# Mutating a nanobody against a Flavobacteriaceae DUF2141 domain-containing protein

The target is a DUF2141 domain-containing protein from Flavobacteriaceae.

Target sequence: MKNQVFILMLILGCGFVKAQETEGATIKMEITNIENAEGQMLIGLYDSEGNWLNKTFKGIFGKIKNGRCTAEFNNVSDGTYAISVFHDENNNGELDTNFMGIPKEDTGASNNAPANFGPPEWEDAKFEVKGKTIKQTIKL

Starting nanobody, numbered sequentially along the chain: QVQLQESGGGLVQAGGSLRLSCAASGNTAGISLMGWYRQAPGKEREFVAAIFNNGNTNYADSVKGRFTISRDNAKNTVYLQMNSLKPEDTAVYYCASDFGKYWGQGTQVTVSS

The predicted pose of the binder on its target:
């Protein structure tokens, strides 16, 4: 009779432990080789190939200090992501310039994915998030 | 193609308030970033405020604490609440989306002293 009460208490305790949810991950970013401190860094997190460079999942406005910008995305669920950044020097929300859009030195992507003959590819920029802090260093 | 239409501009006394609206229409899927820019006579266009689709915002230093940007993603509309207006805020205010890909025609805001 005493053993049945003890078993029931243990079962209830185990049930509460199983109910804990996995915390979202943090993606920490360091953007380097920024030519000047004017304006801001626009940082986009993308959650699929179909949305790559088209529709952000999340976005951050980053401040530039000493040629660097640091930012993080918090509470990111497990999955495949990619990051794009660009330096908006005059804070006008558009890329300054000569009809081709972004000069290479003003943009970057996760994994330092190259922009040879067009925008960086999802396959080069993608990375996995799995419950742990991820660090991305992006050199402009 | 996306079209942006501003409304809510006008004449207001210093210290007063206005609320600007910018409605996006057309193929609005994929709009991530919307913002407000302004141009006073004889000056370059300058940033006022912007908001990402996840709600993160940024403001020019000259308007922080006085202006509030917000958006309604279901209506594809962004708003600029402008409080404590100053004569220096007099300008044509433009709505823009996604890194200047689309621009509105602008709405005049005039702040009298």
């Amino acid at each position: 009779m005493k053993n049945q009460v003890f078993i029931l208490m243990l079962i209830l305790g185990c049930g509460f432990v199983k109910a804990q949810e996995t915390e979202g991950a943090t993606i920490k970013m360091e953007i380097t080789n920024i030519e000047n401190a004017e304006g801001q860094m626009l940082i986009g997190l993308y959650d699929s190939e179909g949305n790559w460079l088209n529709k952000t999942f999340k976005g951050i406005f980053g401040k530039i200090k000493n040629g660097r910008c640091t930012a993080e995305f918090n509470n990111v669920s497990d999955g495949t992501y990619a990051i794009s950044v660009f330096h908006d020097e005059n804070n006008n929300g558009e890329l300054d310039t000569n009809f081709m859009g972004i000069p290479k030195e003003d943009t970057g992507a996760s994994n330092n994915a190259p922009a040879n003959f067009g925008p960086p590819e999802w396959e080069d920029a993608k990375f996995e998030v799995k419950g742990k802090t991820i660090k991305q260093t992006i050199k402009l | 193609q996306v079209q942006l239409q501003e409304s809510g501009g006008g004449l207001v006394q210093a210290g007063g308030s206005l609320r600007l609206s910018c409605a996006a229409s057309g193929n609005t899927a994929g709009i991530s970033l919307m913002g407000w820019y302004r141009q006073a006579p004889g000056k370059e266009r300058e940033f006022v405020a912007a908001i990402f689709n996840n709600g993160n915002t940024n403001y020019a230093d000259s308007v922080k604490g006085r202006f509030t940007i917000s958006r309604d993603n279901a209506k594809n509309t962004v708003y600029l609440q402008m409080n404590s207006l100053k004569p220096e805020d007099t300008a044509v205010y433009y709505c823009a989306s996604d890194f200047g890909k689309y621009w509105g025609q602008g709405t005049q805001v005039t702040v009298s002293s």

All structures and binding effects here are computed, and none are measured.

## N58R+F99Y

The model says N58R+F99Y greatly weakens the interface. In the starting design, our baseline, CDR2's N58 hydrogen-bonds to target Q40 and packs on target F61, while CDR3's F99 rests on target L42 and F86. Arginine adds length and charge, and tyrosine brings a hydroxyl to a greasy patch. Either could hurt, but the variant has no reliable pose to inspect.

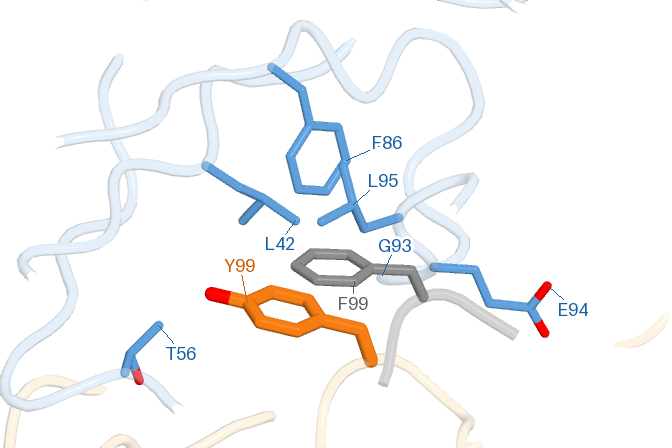
F99Y near target L42 and F86, with the old side chain gray, the new one orange and target residues blue. In every panel, a dashed line is a polar contact in that particular model; the discussion ignores those that don't recur across predictions.

## N54G+N58Q

With N54G+N58Q, the binder is predicted to bind far less readily. CDR2's N54 normally lies against target K58 and hydrogen-bonds to the target's G59 backbone. Glycine removes that side chain, while glutamine pushes the amide at 58 one carbon farther out. The placement is uncertain, so lost contacts and excess reach are only guesses.

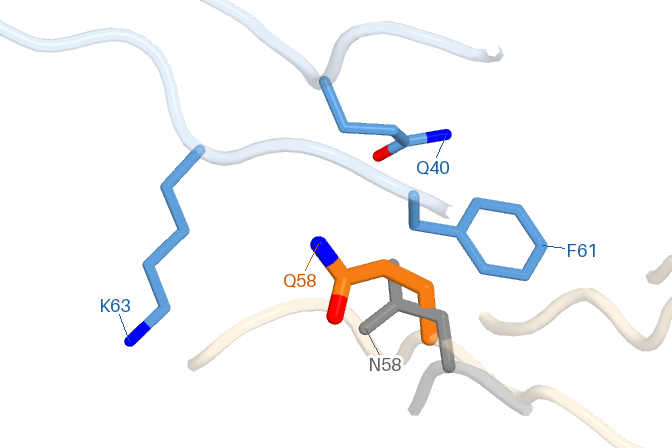
N58Q near target Q40 and F61.

## N54G+N58L+F99W

The predicted affinity of N54G+N58L+F99W trails the baseline's by a wide margin, with no convincing pose. Besides losing the side chain at 54, the binder gets a leucine that cannot hydrogen-bond to target Q40 and a tryptophan that may crowd target L42 and F86.

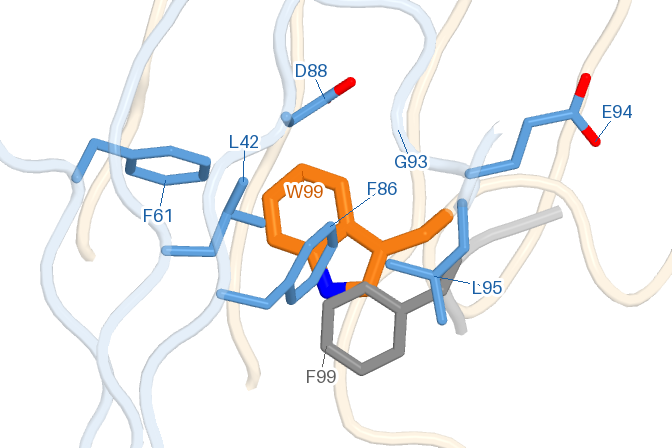
F99W, overlaid on the baseline pose, near target L42 and F86.

## S32E+F52L

S32E+F52L makes the modelled interface much weaker. CDR1's S32 hydrogen-bonds to both the backbone and side chain of target T56, and CDR2's F52 covers target G59, I60 and F61. Glutamate probably cannot replace a small hydroxyl donor, and leucine offers less flat surface, though the model cannot place this variant well enough to check.

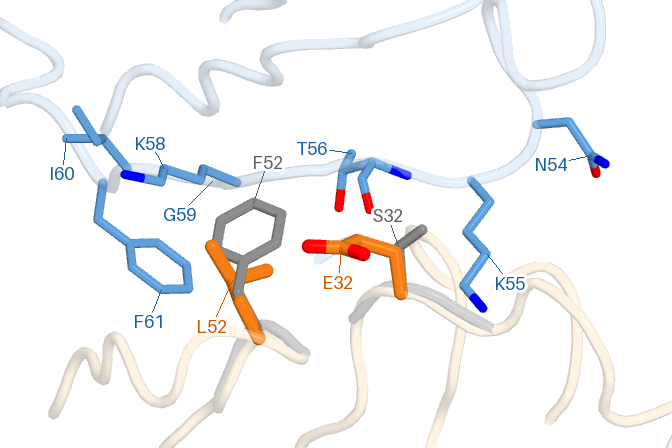
S32E+F52L, overlaid on the baseline pose, near target T56, G59, I60 and F61.

## S32A+L33V+N58T

Given S32A+L33V+N58T, the nanobody is expected to bind much less readily, and no dependable pose emerges. Alanine deletes the hydroxyl serving target T56. Binder L33 in CDR1 and N58 both lean on target F61, and their shorter, β-branched replacements may fit that ring poorly.

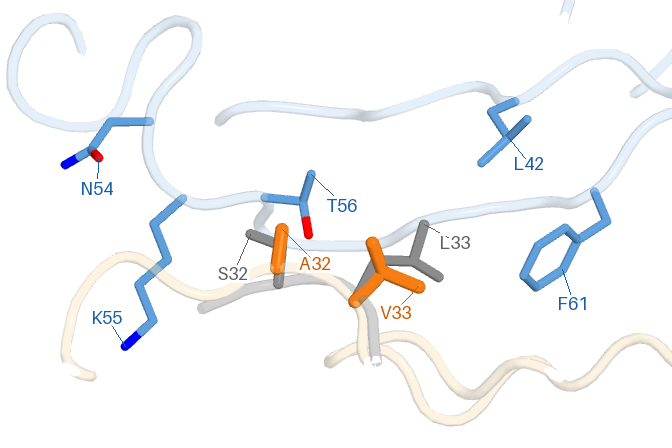
S32A+L33V, overlaid on the baseline pose, near target T56 and F61.

## T57G+F99L

The computed affinity of T57G+F99L exceeds the baseline's. Position 57 in CDR2 only grazes target F61, before and after. L99 keeps the packing on target F86 but gives up target L42, which binder F52 now reaches. Perhaps the smaller side chains let the loops settle differently, but the contacts don't clearly explain the gain or assign it to one mutation. Both carry forward into the new baseline.

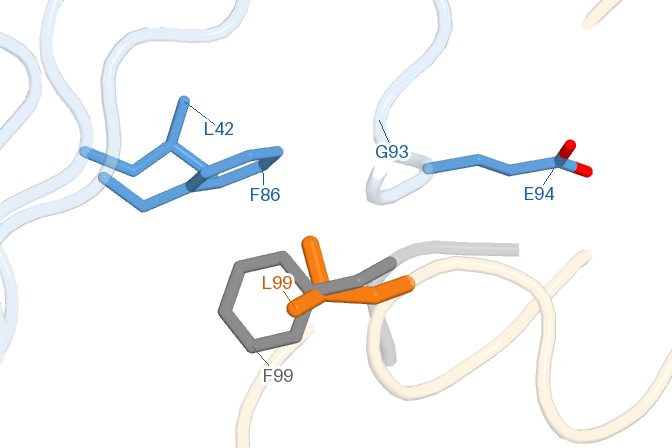
F99L near target L42 and F86.

## F52L+N58F+G100L

According to the model, F52L+N58F+G100L severely weakens the interface. Binder 52 loses the ring spanning target L42 and G59 to F61, and 58 loses its ability to hydrogen-bond to target Q40. CDR3's G100, which skims target G93 and E94, gains bulk where there may be little room. With no trustworthy pose, all three remain suspects.

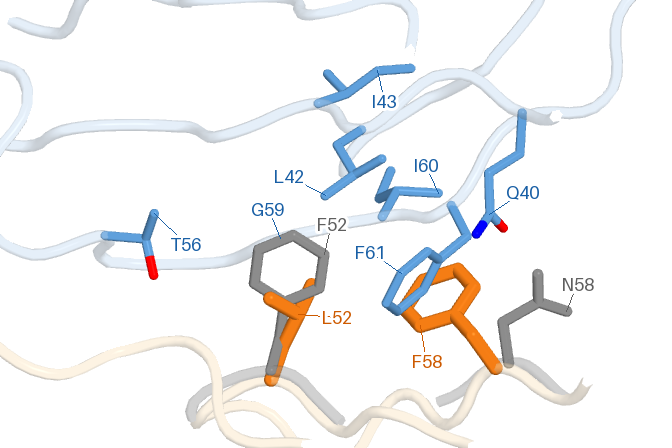
F52L+N58F, overlaid on the baseline pose, near target Q40, L42 and F61.

## G30Q+N58V+L99Q

Carrying G30Q+N58V+L99Q, the binder is predicted to engage far less readily. CDR1's G30 only brushes target N54 and K55. The likelier problems are a valine with no polar group for target Q40 and a polar glutamine facing target F86, but the pose is too uncertain to tell.

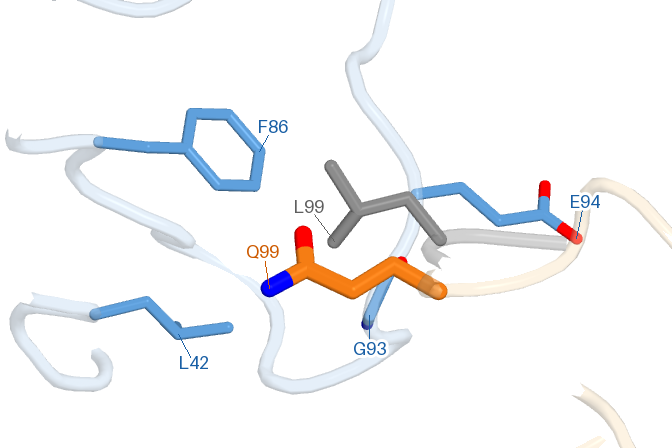
L99Q, overlaid on the baseline pose, near target L42 and F86.

## A29G+N53L+N56I

Predicted affinity with A29G+N53L+N56I falls far below the baseline's. In CDR1, position 29 loses its backbone hydrogen bond to target K55. In CDR2, N53 bonded to target T56's backbone and side chain, whereas L53 just packs on target K55. N56 bonded to the target's G59 backbone, whereas I56 hardly touches that strand. Binder S32 also loses a bond to target T56. Hydrocarbon seems a poor substitute for this polar network.

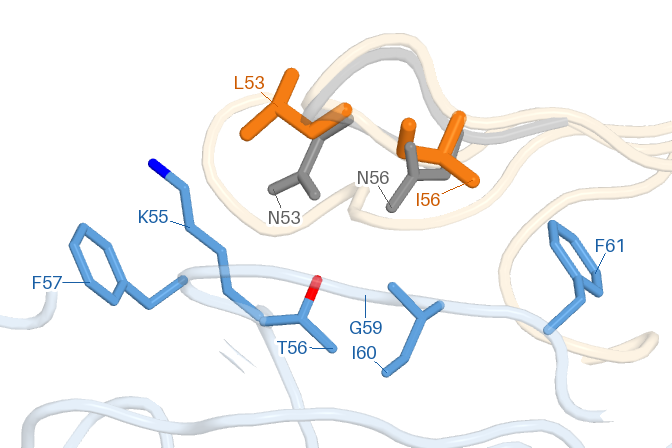
N53L+N56I near target K55, T56 and G59.

## G30A+N56F+G57S

The model has G30A+N56F+G57S weakening the interface sharply. Binder positions 30 and 57 stay marginal, beside target N54 and K55 and target F61 respectively. F56 trades the hydrogen bond to the target's G59 backbone for packing on target I60. That trade is the visible suspect, although replacing two glycines could also strain the loops.

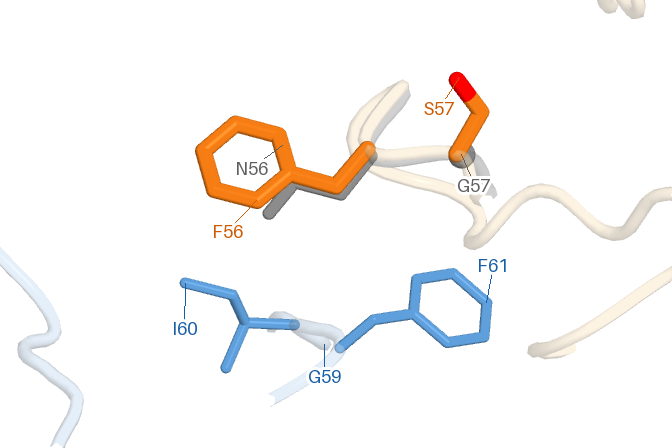
N56F+G57S near target G59, I60 and F61.

## A29L+A50I+G57I

With A29L+A50I+G57I in place, modelled binding comes much less readily, and no firm pose is found. CDR2's A50 already packs on target F61 with just a methyl group, so isoleucines there and at 57 may crowd the ring. Leucine might also disturb binder 29's backbone bond to target K55.

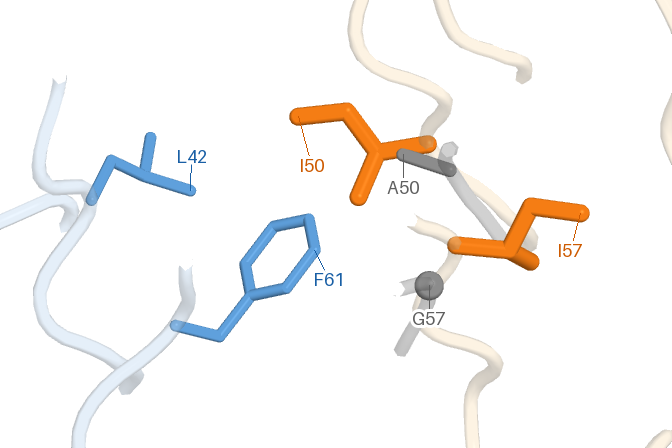
A50I+G57I near target L42 and F61.

## F52L+N58D

The affinity expected from F52L+N58D lags far behind the baseline's. Leucine again shrinks the binder's cover over the target's G59 to F61 strand. Aspartate keeps asparagine's size but puts a charge beside target F61 and cannot donate a hydrogen bond to target Q40. Lacking a credible pose, we can't separate the two.

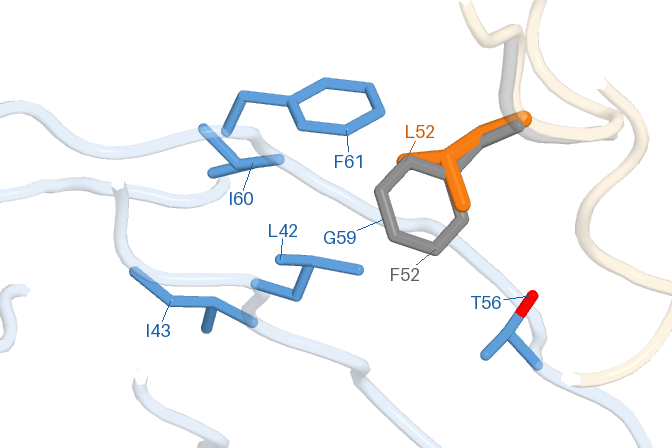
F52L, overlaid on the baseline pose, near target L42, G59, I60 and F61.

## N54Y+N58L

The model says N54Y+N58L badly weakens the interface, leaving the placement unresolved. Both mutations remove binder amides, one bonded to the target's G59 backbone and the other to target Q40. Tyrosine's hydroxyl probably sits too far out to stand in, and leucine has no polar group.

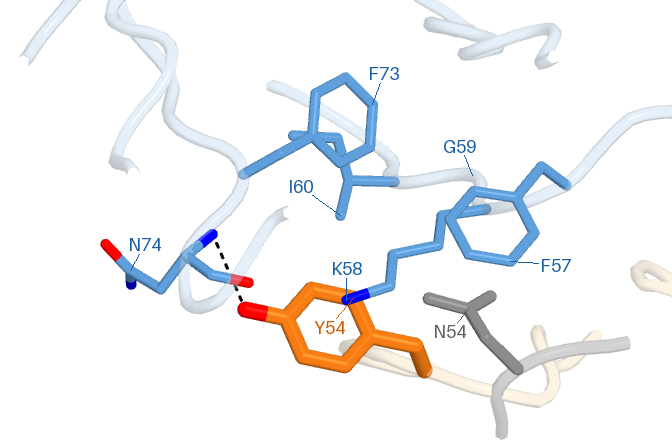
N54Y near target K58 and G59.

## N53Q+N54T+L99F

After N53Q+N54T+L99F, the binder is predicted to bind far less readily, with no settled pose. Glutamine and threonine stay polar but change the reach toward target T56 and G59, so exact geometry may matter. The phenylalanine restored at 99, facing target F86, worked in the starting design and seems less likely to explain so large a drop.

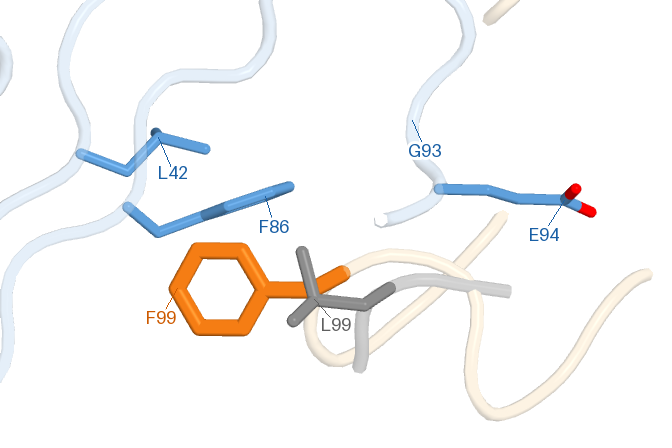
L99F near target L42 and F86.

## N53Y+G57R+N58R

Computed affinity for N53Y+G57R+N58R is far below the baseline's. Tyrosine replaces the amide holding target T56, and two long, positive side chains arrive near target F61 and Q40. Crowding and lost hydrogen bonds are plausible, but there is no reliable pose to confirm either.

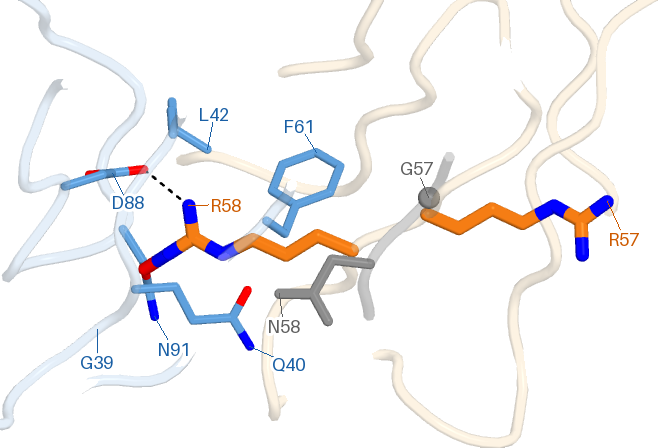
G57R+N58R near target Q40 and F61.

## I31L+F52W+N58S

The model says I31L+F52W+N58S strengthens the interface. CDR1's position 31 has no stable target contact either way. W52 keeps the phenylalanine's packing on target L42, G59, I60 and F61 and extends it to target I43 and T56. It also hydrogen-bonds to the target's I60 backbone, presumably through its indole NH. S58 preserves both the bond to target Q40 and the packing on target F61, so asparagine is not essential there.

Binder A29 loses its backbone bond to target K55, evidently an affordable loss. Tryptophan is the most plausible source of the gain, although it is never tested alone. All three mutations join the baseline.

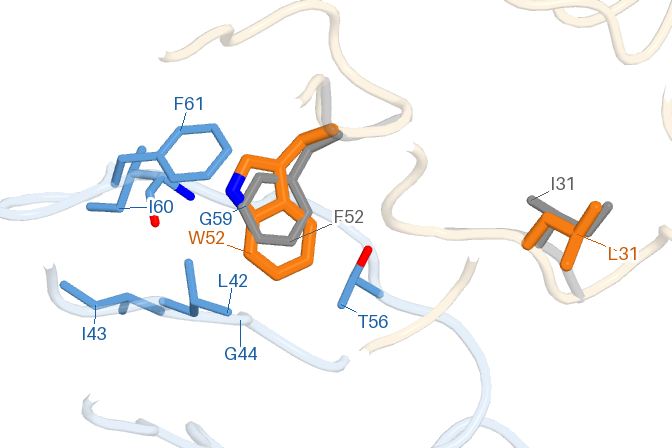
I31L+F52W near target L42, I43, T56 and I60.

## S32R+S58R+G100P

With S32R+S58R+G100P, the nanobody is expected to bind far less readily. Long arginines replace the compact serines bonded to target T56 and Q40. In this baseline, binder G100 makes a backbone-to-backbone hydrogen bond with target G93, which proline, rigid and lacking an NH, could disrupt. No clear pose emerges, so these remain inferences.

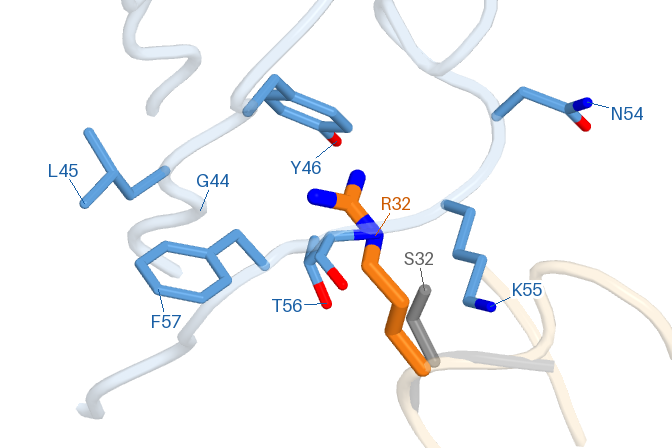
S32R, overlaid on the baseline pose, near target K55 and T56.

## What the predictions favor

The best design combines I31L+F52W+T57G+N58S+F99L. It is predicted to bind far better than the starting nanobody, with moderate confidence in the interface.

Its sequence: QVQLQESGGGLVQAGGSLRLSCAASGNTAGLSLMGWYRQAPGKEREFVAAIWNNGNGSYADSVKGRFTISRDNAKNTVYLQMNSLKPEDTAVYYCASDLGKYWGQGTQVTVSS

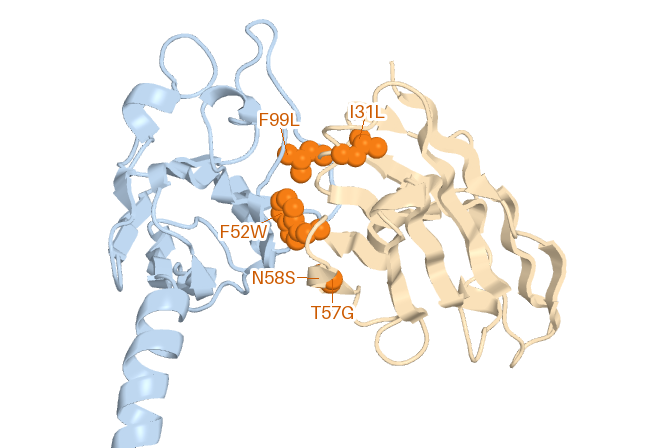
The whole final complex, with the target pale blue, the binder pale orange and side chains that differ from the start as orange spheres.

The predictions favor a broad aromatic at binder 52, with tryptophan covering the target's strands around L42 and I60. Binder L33 and a small A50 pack on target F61. Around them, short polar side chains supply hydrogen bonds: binder S32 and N53 to target T56, binder N54 and N56 to the target's G59 backbone, and serine or asparagine at 58 to target Q40.

In CDR3, the favored residues are a modest hydrophobe at 99, with leucine packing on target F86 and L95, and glycine at 100 beside target G93. The framework contributes too, although it is never varied: binder Y37 and F47 pack on the target's N91 to G93 loop, and binder R45 forms a salt bridge with target E94.

The predictions argue against leucine at 52, extra bulk at 50 or 100, and long, charged or hydrophobic replacements for the short hydrogen-bonding residues. Even similar polar swaps, such as threonine or glutamine at 58, appear only in much poorer variants. Since every variant changes several residues, treat these as patterns across combinations, with the effect of each single mutation still uncertain.